Recognition of the flagellar protein FlgN by a designed antibody Fv

The target was flagella synthesis protein FlgN from Enterobacteriaceae, possibly as a single domain: MTRLSEILDQMTAVLNDLKTVMDAEQQQLSVGQINGSQLQRITEEKSSLLATLDYLEQQRRLEQKRAAQRKR

The starting antibody comprised heavy and light variable domains: VH: EVQLQQSGPELVKPGASVKISCKTSGYTSDDSNMYWVKQSLGKSLEWIGGNSPLLDRTTYKQFFKGKATLTVDKSSSTAYMELRSLTSEDSAVYYCARDDVDSGIPMAFWGQGTSVTVSS VL: DIVMTQSQKFMSTSVGDRVSVTCKSSQNVLNNLAWYQQKPGQSPKALIYSASNRASGVPDHFTGSGSGTDFTLTISNVQSADLAEYFCQQSLYIPSTFGGGTKLEIK

Here is the predicted structure of the unmutated complex.
């Protein structure tokens, strides 16, 4: 019952993190002198958050299948 | 009883490849996720990646993309990890681990480990 | 990557004592925290998942607590069989990451 809602809450938390990282990225690209090491860290964090969201979607699909099996 | 049986120790030369197997027995559903973990001497456990057989998806830690290839053969209930272009830094014990879907416990079952030694 | 810090690398204790192993994450991982026991020469064994739930067959003298960034594994009434290394793991963010380990020695 609540496992799916937990996964959705986790996805929401990670989406909020991603928004923060994307705002930071936009700010870095808008300055006249780009800090390359900072931009690399931001890019790596963005990639990691996208991988995390993909993994959470996998967990959501698995939990939907398991919930359907329990109802049989 | 669920058991994960890994293939035996490997002693290999630098530049070679190895393929480690992990067979699940005692389980009636083979849809649970499989993970691979590296443990070097004097270091902690390092998550390599995992397979989702249900979704036909593989997830890697970025560092291991290009080093490791994770596959699953559903018909034999066997997962594989291939490590390529081996160096001394790849010498470690490698574990497979698997979720228990019935209890909901993540990484509940672990293989016995496969020692890989890359001779200098 | 999320850094999981176990600040105590070694702990020494006696049978019957109570010990606490700490783990801190570099950012909020909600309750997505697991603990593993690795006895000498063995594979890791799941102890705790979701911060506070015991895995199957784990004695009730192991207790997990905490959430967010600060987590604790408490071993009450320590037994000689509890000689092991203990690792925390976060699994909210990819890649999943482990702490550096805490070796518990029994006098």
């Amino acid at each position: 019952m609540t496992r799916l809602s937990e996964i959705l809450d986790q996805m929401t938390a990670v989406l909020n993190d991603l928004k923060t990282v994307m705002d930071a990225e936009q700010q870095q690209l808008s300055v006249g002198q780009i800090n390359g090491s900072q931009l690399q860290r931001i890019t790596e964090e963005k990639s990691s958050l996208l991988a995390t969201l993909d993994y959470l979607e996998q967990q959501r699909r698995l939990e939907q299948k398991r919930a359907a099996q329990r109802k049989r | 009883e669920v058991q994960l049986q890994q293939s035996g120790p490997e002693l290999v030369k630098p530049g070679a490849s190895v393929k480690i197997s992990c067979k699940t027995s005692g389980y009636t559903s083979d849809d649970s996720n499989m993970y691979w973990v590296k443990q070097s001497l004097g270091k902690s456990l390092e998550w390599i990646g995992g397979n989702s057989p249900l979704l036909d998806r593989t997830t890697y830690k970025q560092f291991f993309k290009g080093k490791a290839t994770l596959t699953v053969d559903k018909s034999s209930s066997t997962a594989y990890m291939e490590l390529r272009s081996l160096t001394s830094e790849d010498s470690a014990v490698y574990y497979c681990a698997r979720d228990d879907v019935d209890s909901g416990i993540p990484m509940a079952f672990w293989g016995q480990g496969t020692s890989v030694t890359v001779s200098s | 990557d999320i850094v999981m810090t176990q600040s105590q690398k070694f702990m020494s204790t006696s049978v019957g004592d109570r010990v606490s192993v700490t783990c801190k994450s570099s950012q909020n991982v909600l309750n997505n925290l697991a603990w593993y026991q690795q006895k000498p020469g063995q594979s890791p064994k799941a102890l705790i998942y979701s911060a506070s739930n015991r895995a199957s067959g784990v004695p009730d003298h192991f207790t997990g607590s905490g959430s967010g960034t600060d987590f604790t594994l408490t071993i009450s009434n320590v037994q000689s069989a509890d000689l092991a290394e203990y690792f925390c793991q976060q699994s909210l963010y990819i890649p999943s990451t482990f702490g550096g380990g805490t070796k518990l020695e029994i006098k």

The site lay on the target's helices. The light chain covered target Gln10, Val14 and Asp17 and a stretch from Ser48 to Tyr55, while the heavy chain met the target from Asp54 to Arg66. Numbering is sequential along each chain shown and follows no antibody scheme.

All structures and binding effects described here were computed, and none was measured. Each variant was made from the best design so far, the incumbent, and compared with it.

1. The first variant carried heavy p.Tyr35Trp/p.Arg57Phe. Heavy Tyr35 had hydrogen-bonded to target Tyr55, while heavy Arg57 had formed a salt bridge with target Asp54 and rested against Gln58. Predicted affinity was essentially unchanged, and the starting design remained the incumbent. The tryptophan packed against target Tyr55 and the phenylalanine against target Asp54, Tyr55 and Gln58, while heavy Leu55 lost contact with target Arg61. Added aromatic packing may have roughly repaid the loss of the polar bonds.

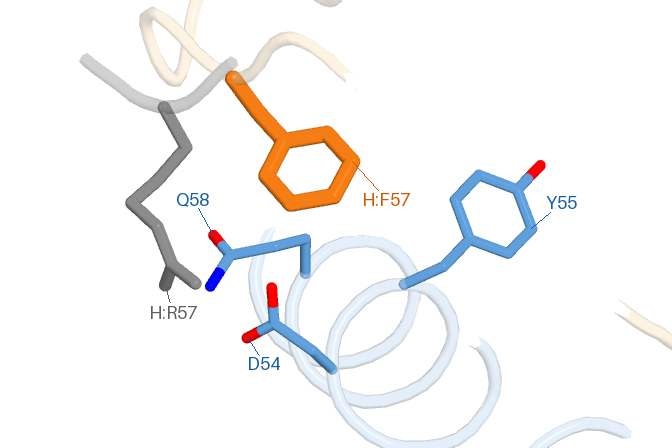
Heavy p.Arg57Phe is shown with the old side chain in gray, the new one in orange, and target Asp54, Tyr55 and Gln58 in blue. Each close-up shows one of several predicted models, with close polar atoms joined by dashes; the discussion ignores those that don't recur across predictions.

2. Heavy p.Ser52Asn was paired with light p.Ile94Leu. The serine had only grazed target Gln58 and Leu62. The isoleucine, in CDR-L3, had lain against target Ala51, Thr52 and Tyr55, with backbone hydrogen bonds to Ser48 and Thr52. The pair decreased predicted affinity. Yet leucine kept those interactions, asparagine packed against target Gln58, and heavy Tyr35 gained packing with target Tyr55, so the contacts did not explain the loss.

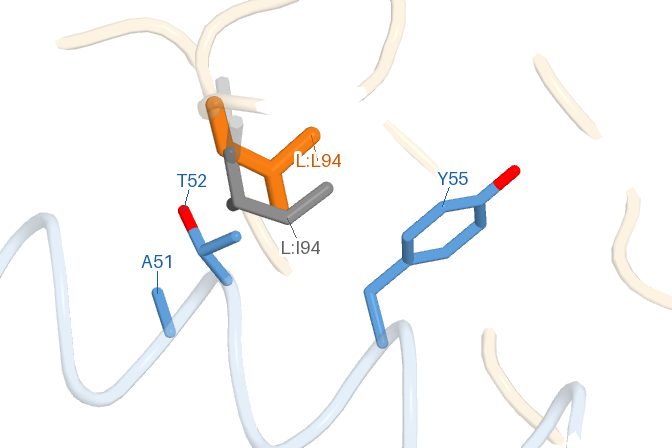
Light p.Ile94Leu is shown beside target Ala51, Thr52 and Tyr55.

3. Light p.Ile94Leu appeared again, now with heavy p.Leu54Arg, which replaced a CDR-H2 leucine lying against target Leu62 and Lys65. Predicted affinity decreased sharply, and the antibody could not be placed reliably on the target. Because the preceding variant shared the light mutation and lost less, suspicion fell on the arginine, which would have brought a positive charge near target Lys65.

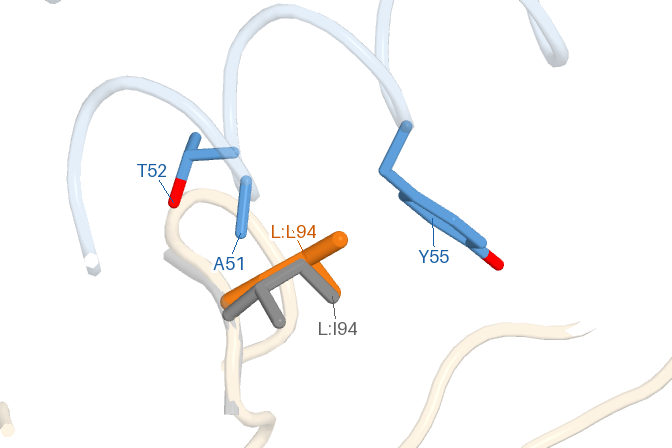
Light p.Ile94Leu is overlaid on the incumbent's pose, with target Ala51, Thr52 and Tyr55.

4. Heavy p.Ser52Pro and light p.Leu92Phe replaced the serine near target Gln58 and a leucine that had touched target Gln10 and Val14. A decrease in predicted affinity followed. Proline packed against target Gln58, and phenylalanine kept the leucine's partners while adding target Ala13 and a backbone hydrogen bond to Gln10. Heavy Asp31 gained contact with target Leu62, but light Leu30 lost target Gln10. Loop strain from the proline or crowding by the ring may have outweighed the gains.

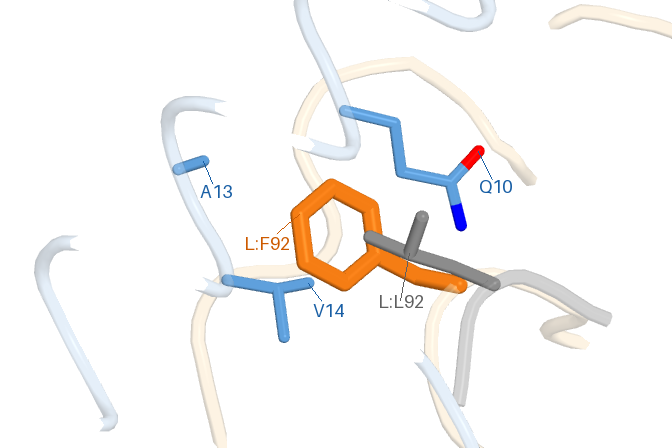
Light p.Leu92Phe is shown with target Gln10, Ala13 and Val14.

5. This variant combined heavy p.Asn33Leu with light p.Leu30Pro. The asparagine had made marginal contact with target Tyr55, Gln59 and Leu62, and the leucine had rested on target Gln10. Predicted affinity decreased. Heavy Leu33 packed against target Tyr55 and Gln59, but light Pro30 found no stable partner, so the light chain perhaps lost more than the heavy chain gained.

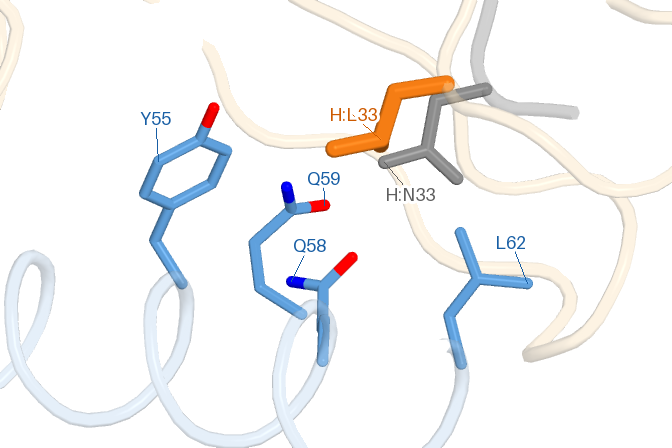
Heavy p.Asn33Leu is shown among target Tyr55, Gln58, Gln59 and Leu62.

6. Heavy p.Tyr35Arg and light p.Ile94Arg altered two neighbors of target Tyr55, the first a hydrogen-bond partner and the second a packing partner. The decrease in predicted affinity was large. No dependable model of the complex emerged, although two positive charges would plausibly have been costly to bury around the same aromatic ring.

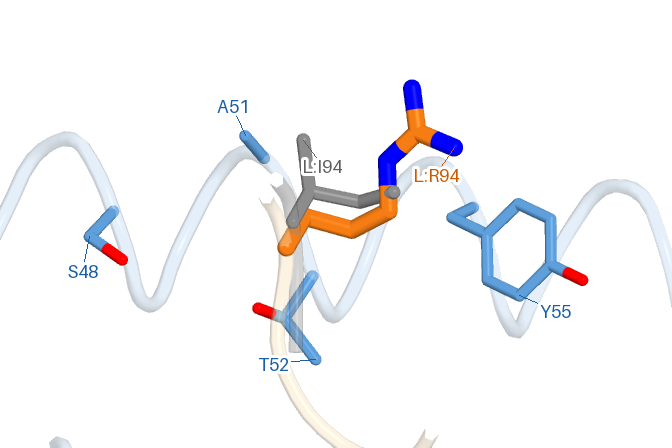
Light p.Ile94Arg is shown with target Ser48, Ala51, Thr52 and Tyr55.

7. Heavy p.Asp31Trp accompanied light p.Ile94Asn. The aspartate had merely brushed target Leu62, whereas the isoleucine had covered target Ala51, Thr52 and Tyr55. Together they greatly decreased predicted affinity and left the binding geometry uncertain. A polar amide may have been a poor substitute for the isoleucine's hydrocarbon, though the bulky tryptophan could also have contributed.

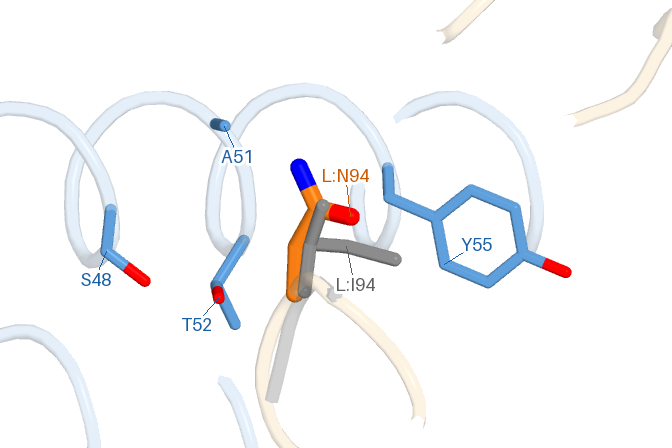
Light p.Ile94Asn is overlaid on the incumbent's pose, with target Ser48, Ala51, Thr52 and Tyr55.

8. Heavy p.Ser52Thr/p.Gly104Asp changed the serine at the edge of target Gln58 and Leu62, along with a CDR-H3 glycine that had made no lasting contact. Predicted affinity increased greatly, and this variant became the incumbent. Heavy Thr52 hydrogen-bonded to target Gln58 and Gln59. Elsewhere, heavy Thr59 met target Tyr55 and light Leu30 reached target Ala13, while light Ile94 lost target Ala51. Threonine retains serine's hydroxyl, and its added methyl may have held that group in a bonding orientation. Heavy Asp104 sat near the like-charged target Glu63, which made it the less obvious contributor, but the two mutations were never separated.

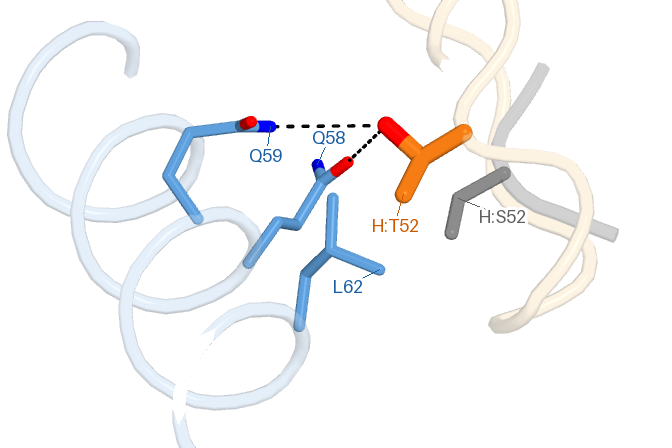
Heavy p.Ser52Thr is shown with target Gln58, Gln59 and Leu62.

9. Heavy p.Leu55Tyr/p.Thr58Ala came next. In the new incumbent, the leucine had lain along target Gln58, Arg61 and Lys65, and the threonine had lacked a regular target partner. Predicted affinity increased, and both mutations were carried forward. The tyrosine packed only against target Gln58, and the alanine made no stable contact. However, heavy Pro53 now met target Leu62 and heavy Leu54 met target Arg61, while heavy Arg57 released target Gln58. The benefit may therefore have come from a resettling of CDR-H2 as a whole.

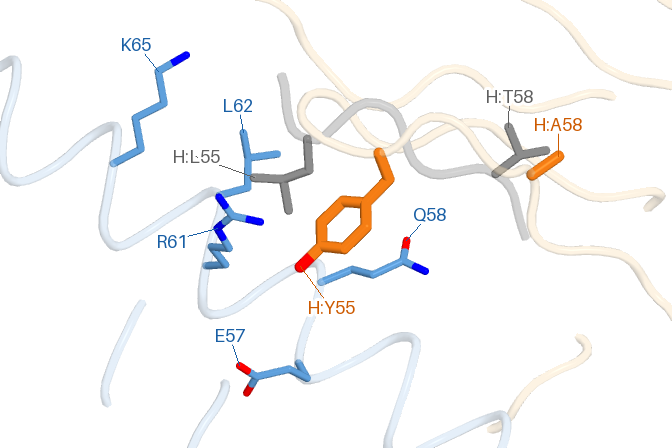
Heavy p.Leu55Tyr/p.Thr58Ala is shown with target Glu57, Gln58, Arg61, Leu62 and Lys65.

10. Heavy p.Tyr55Leu restored the earlier residue beside target Gln58, and light p.Leu30Gly removed a side chain that had covered target Gln10 and Ala13. The result was a decrease in predicted affinity. The restored leucine still touched target Gln58, but glycine held no steady contact. As in variant 5, lost packing at light position 30 was a likely cost, although the reversion may have added to it.

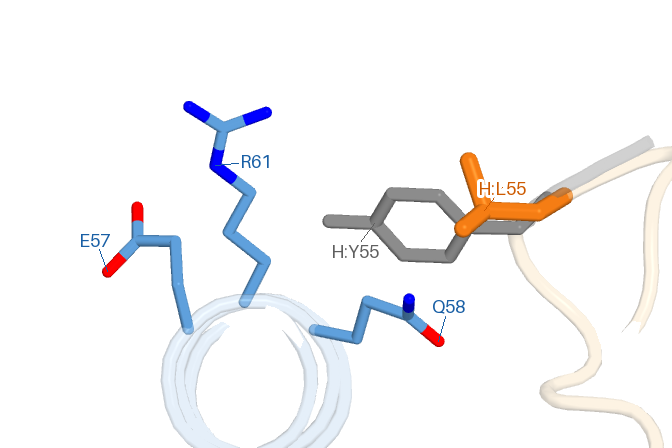
Heavy p.Tyr55Leu is shown beside target Glu57, Gln58 and Arg61.

11. Heavy p.Leu54Trp was combined with light p.Tyr93Leu. The leucine had contacted target Arg61, Leu62 and Lys65, and the tyrosine had packed against target Val14 and Leu49 while hydrogen-bonding to Asp17. Predicted affinity decreased steeply. Tryptophan retained only target Lys65. Light Leu93 touched target Leu49 and Thr52 but lost Val14 and, having no hydroxyl, the bond to Asp17. Light Leu30 also parted from target Gln10. Both replacements seemed to fit less well than the originals.

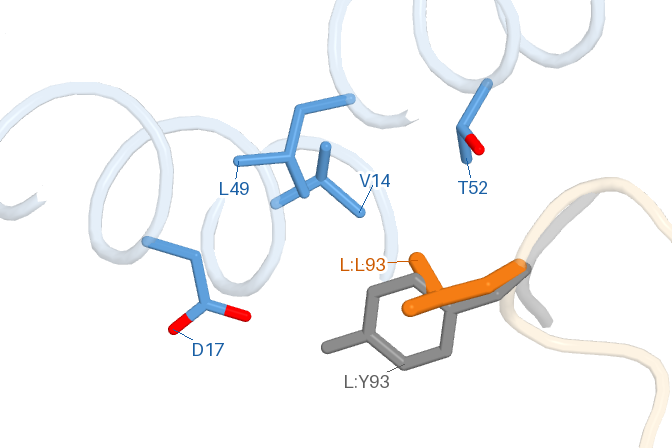
Light p.Tyr93Leu is shown with target Val14, Asp17, Leu49 and Thr52.

12. Light p.Asn32His/p.Ile94Tyr replaced an asparagine that by now only skimmed target Gln10, and the isoleucine seated on target Thr52 and Tyr55. There was a large decrease in predicted affinity, with no trustworthy bound arrangement to inspect. The tyrosine may have been too big for the isoleucine's place, but an effect of the histidine could not be excluded.

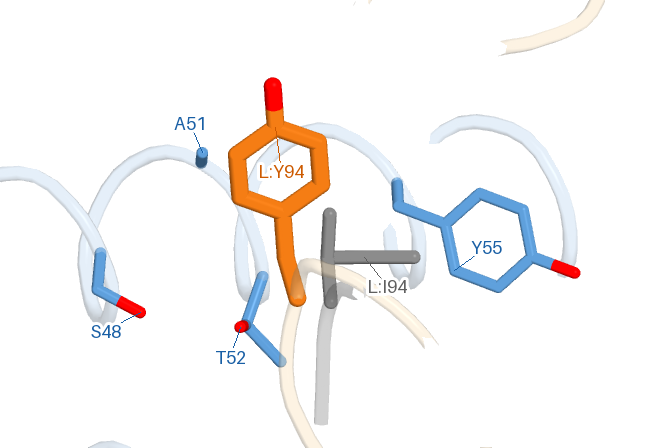
Light p.Ile94Tyr is shown with target Ser48, Ala51, Thr52 and Tyr55.

13. Heavy p.Tyr55Ser and light p.Ile94Lys exchanged the ring resting on target Gln58 and the isoleucine against target Thr52 and Tyr55. Predicted affinity decreased greatly. Lysine preserved that packing, with backbone hydrogen bonds to target Ser48 and Thr52, but serine scarcely reached target Gln58. Heavy Thr52 lost its bond to target Gln59, and heavy Leu54 and Thr59 lost target Lys65 and Tyr55, respectively. New contacts from heavy Tyr35 and Thr52 to target Tyr55 apparently could not offset a loosened CDR-H2 and the possible cost of burying a charge.

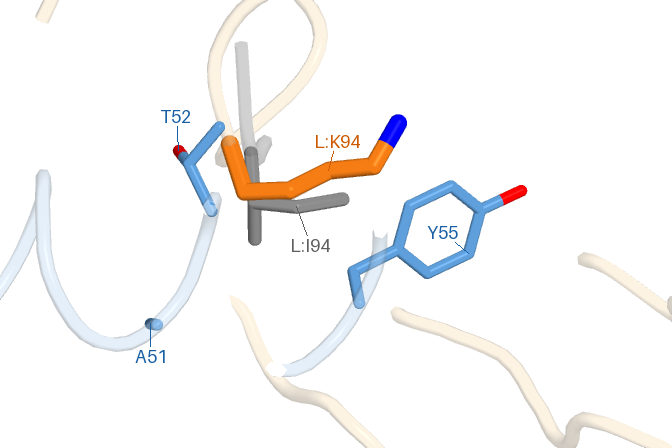
Light p.Ile94Lys is shown beside target Ala51, Thr52 and Tyr55.

14. Heavy p.Tyr55Lys/p.Asp104Glu changed the tyrosine on target Gln58 and the aspartate near target Glu63. The combination decreased predicted affinity. Lysine kept the packing and formed a salt bridge with target Asp54, while glutamate no longer lay close to the like charge and grazed target Arg3 and Arg70. Heavy Thr52, however, again lost its bond to target Gln59, which may have mattered more than the improved charge pairing.

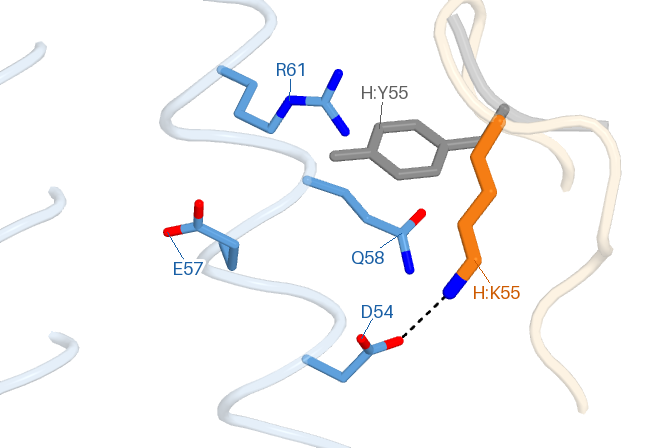
Heavy p.Tyr55Lys is shown with target Asp54, Glu57, Gln58 and Arg61.

15. Heavy p.Val101Asp and light p.Ile94Ser replaced a valine lying against target Arg66 and the isoleucine on target Thr52 and Tyr55. Predicted affinity decreased sharply. The complex was too uncertain to show whether the aspartate paired with target Arg66, and the removal of two branched hydrophobic side chains offered a plausible explanation for the loss.

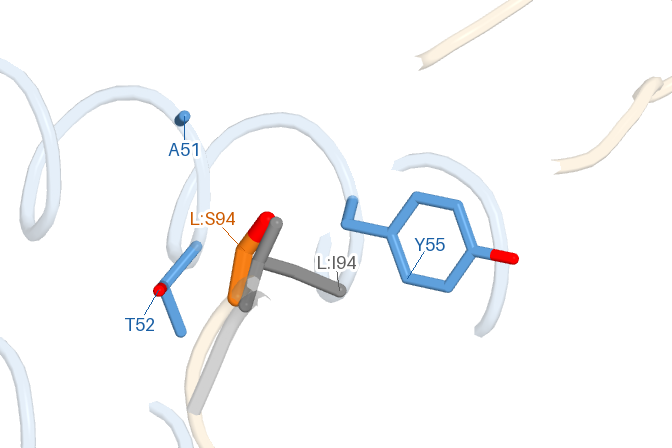
Light p.Ile94Ser is shown with target Ala51, Thr52 and Tyr55.

The best design was variant 9, which carried heavy p.Ser52Thr/p.Leu55Tyr/p.Thr58Ala/p.Gly104Asp and an unchanged light chain. Its interface was modelled with confidence, and its predicted affinity was greatly increased over the start.

Its sequence was: VH: EVQLQQSGPELVKPGASVKISCKTSGYTSDDSNMYWVKQSLGKSLEWIGGNTPLYDRATYKQFFKGKATLTVDKSSSTAYMELRSLTSEDSAVYYCARDDVDSDIPMAFWGQGTSVTVSS VL: DIVMTQSQKFMSTSVGDRVSVTCKSSQNVLNNLAWYQQKPGQSPKALIYSASNRASGVPDHFTGSGSGTDFTLTISNVQSADLAEYFCQQSLYIPSTFGGGTKLEIK

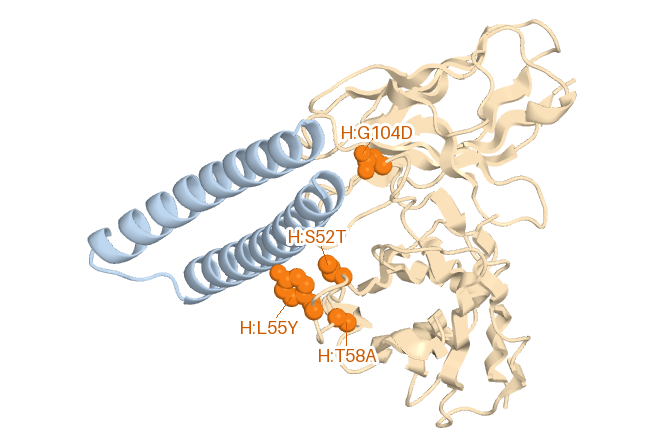
The whole complex is shown with the target in pale blue, the antibody in pale orange, and the side chains that differ from the start as orange spheres.

Against FlgN, the predictions favored a closely fitted CDR-H2 with hydrogen bonds to target Gln58 and Gln59. The preferred loop had threonine at heavy position 52 to supply those bonds, leucine at heavy 54 against target Arg61, Leu62 and Lys65, and tyrosine at heavy 55 on target Gln58. Heavy Ala58 and Asp104 accompanied the gains without a clear contact role. The salt bridge from heavy Arg57 to target Asp54 appeared exchangeable for aromatic packing, and heavy Val101 provided nonpolar contact with target Arg66.

On the light chain, the predictions favored the original hydrophobic surface: light Leu30 and Leu92 over target Gln10, Ala13 and Val14, light Tyr93 with its ring on target Val14 and Leu49 and its hydrogen bond to Asp17, and light Ile94 on target Thr52 and Tyr55. Every variant that replaced this isoleucine had decreased predicted affinity, greatly so whenever the substitute was polar, charged or aromatic.

The predictions also disfavored variants with arginine or tryptophan at heavy 54, asparagine or proline at heavy 52, or glycine or proline at light 30. Since all mutations came in pairs, these preferences remained inferences. Extra contacts or a new salt bridge did not ensure an increase in predicted affinity, which was highest when the bonds to both target glutamines and the surrounding packing were present together.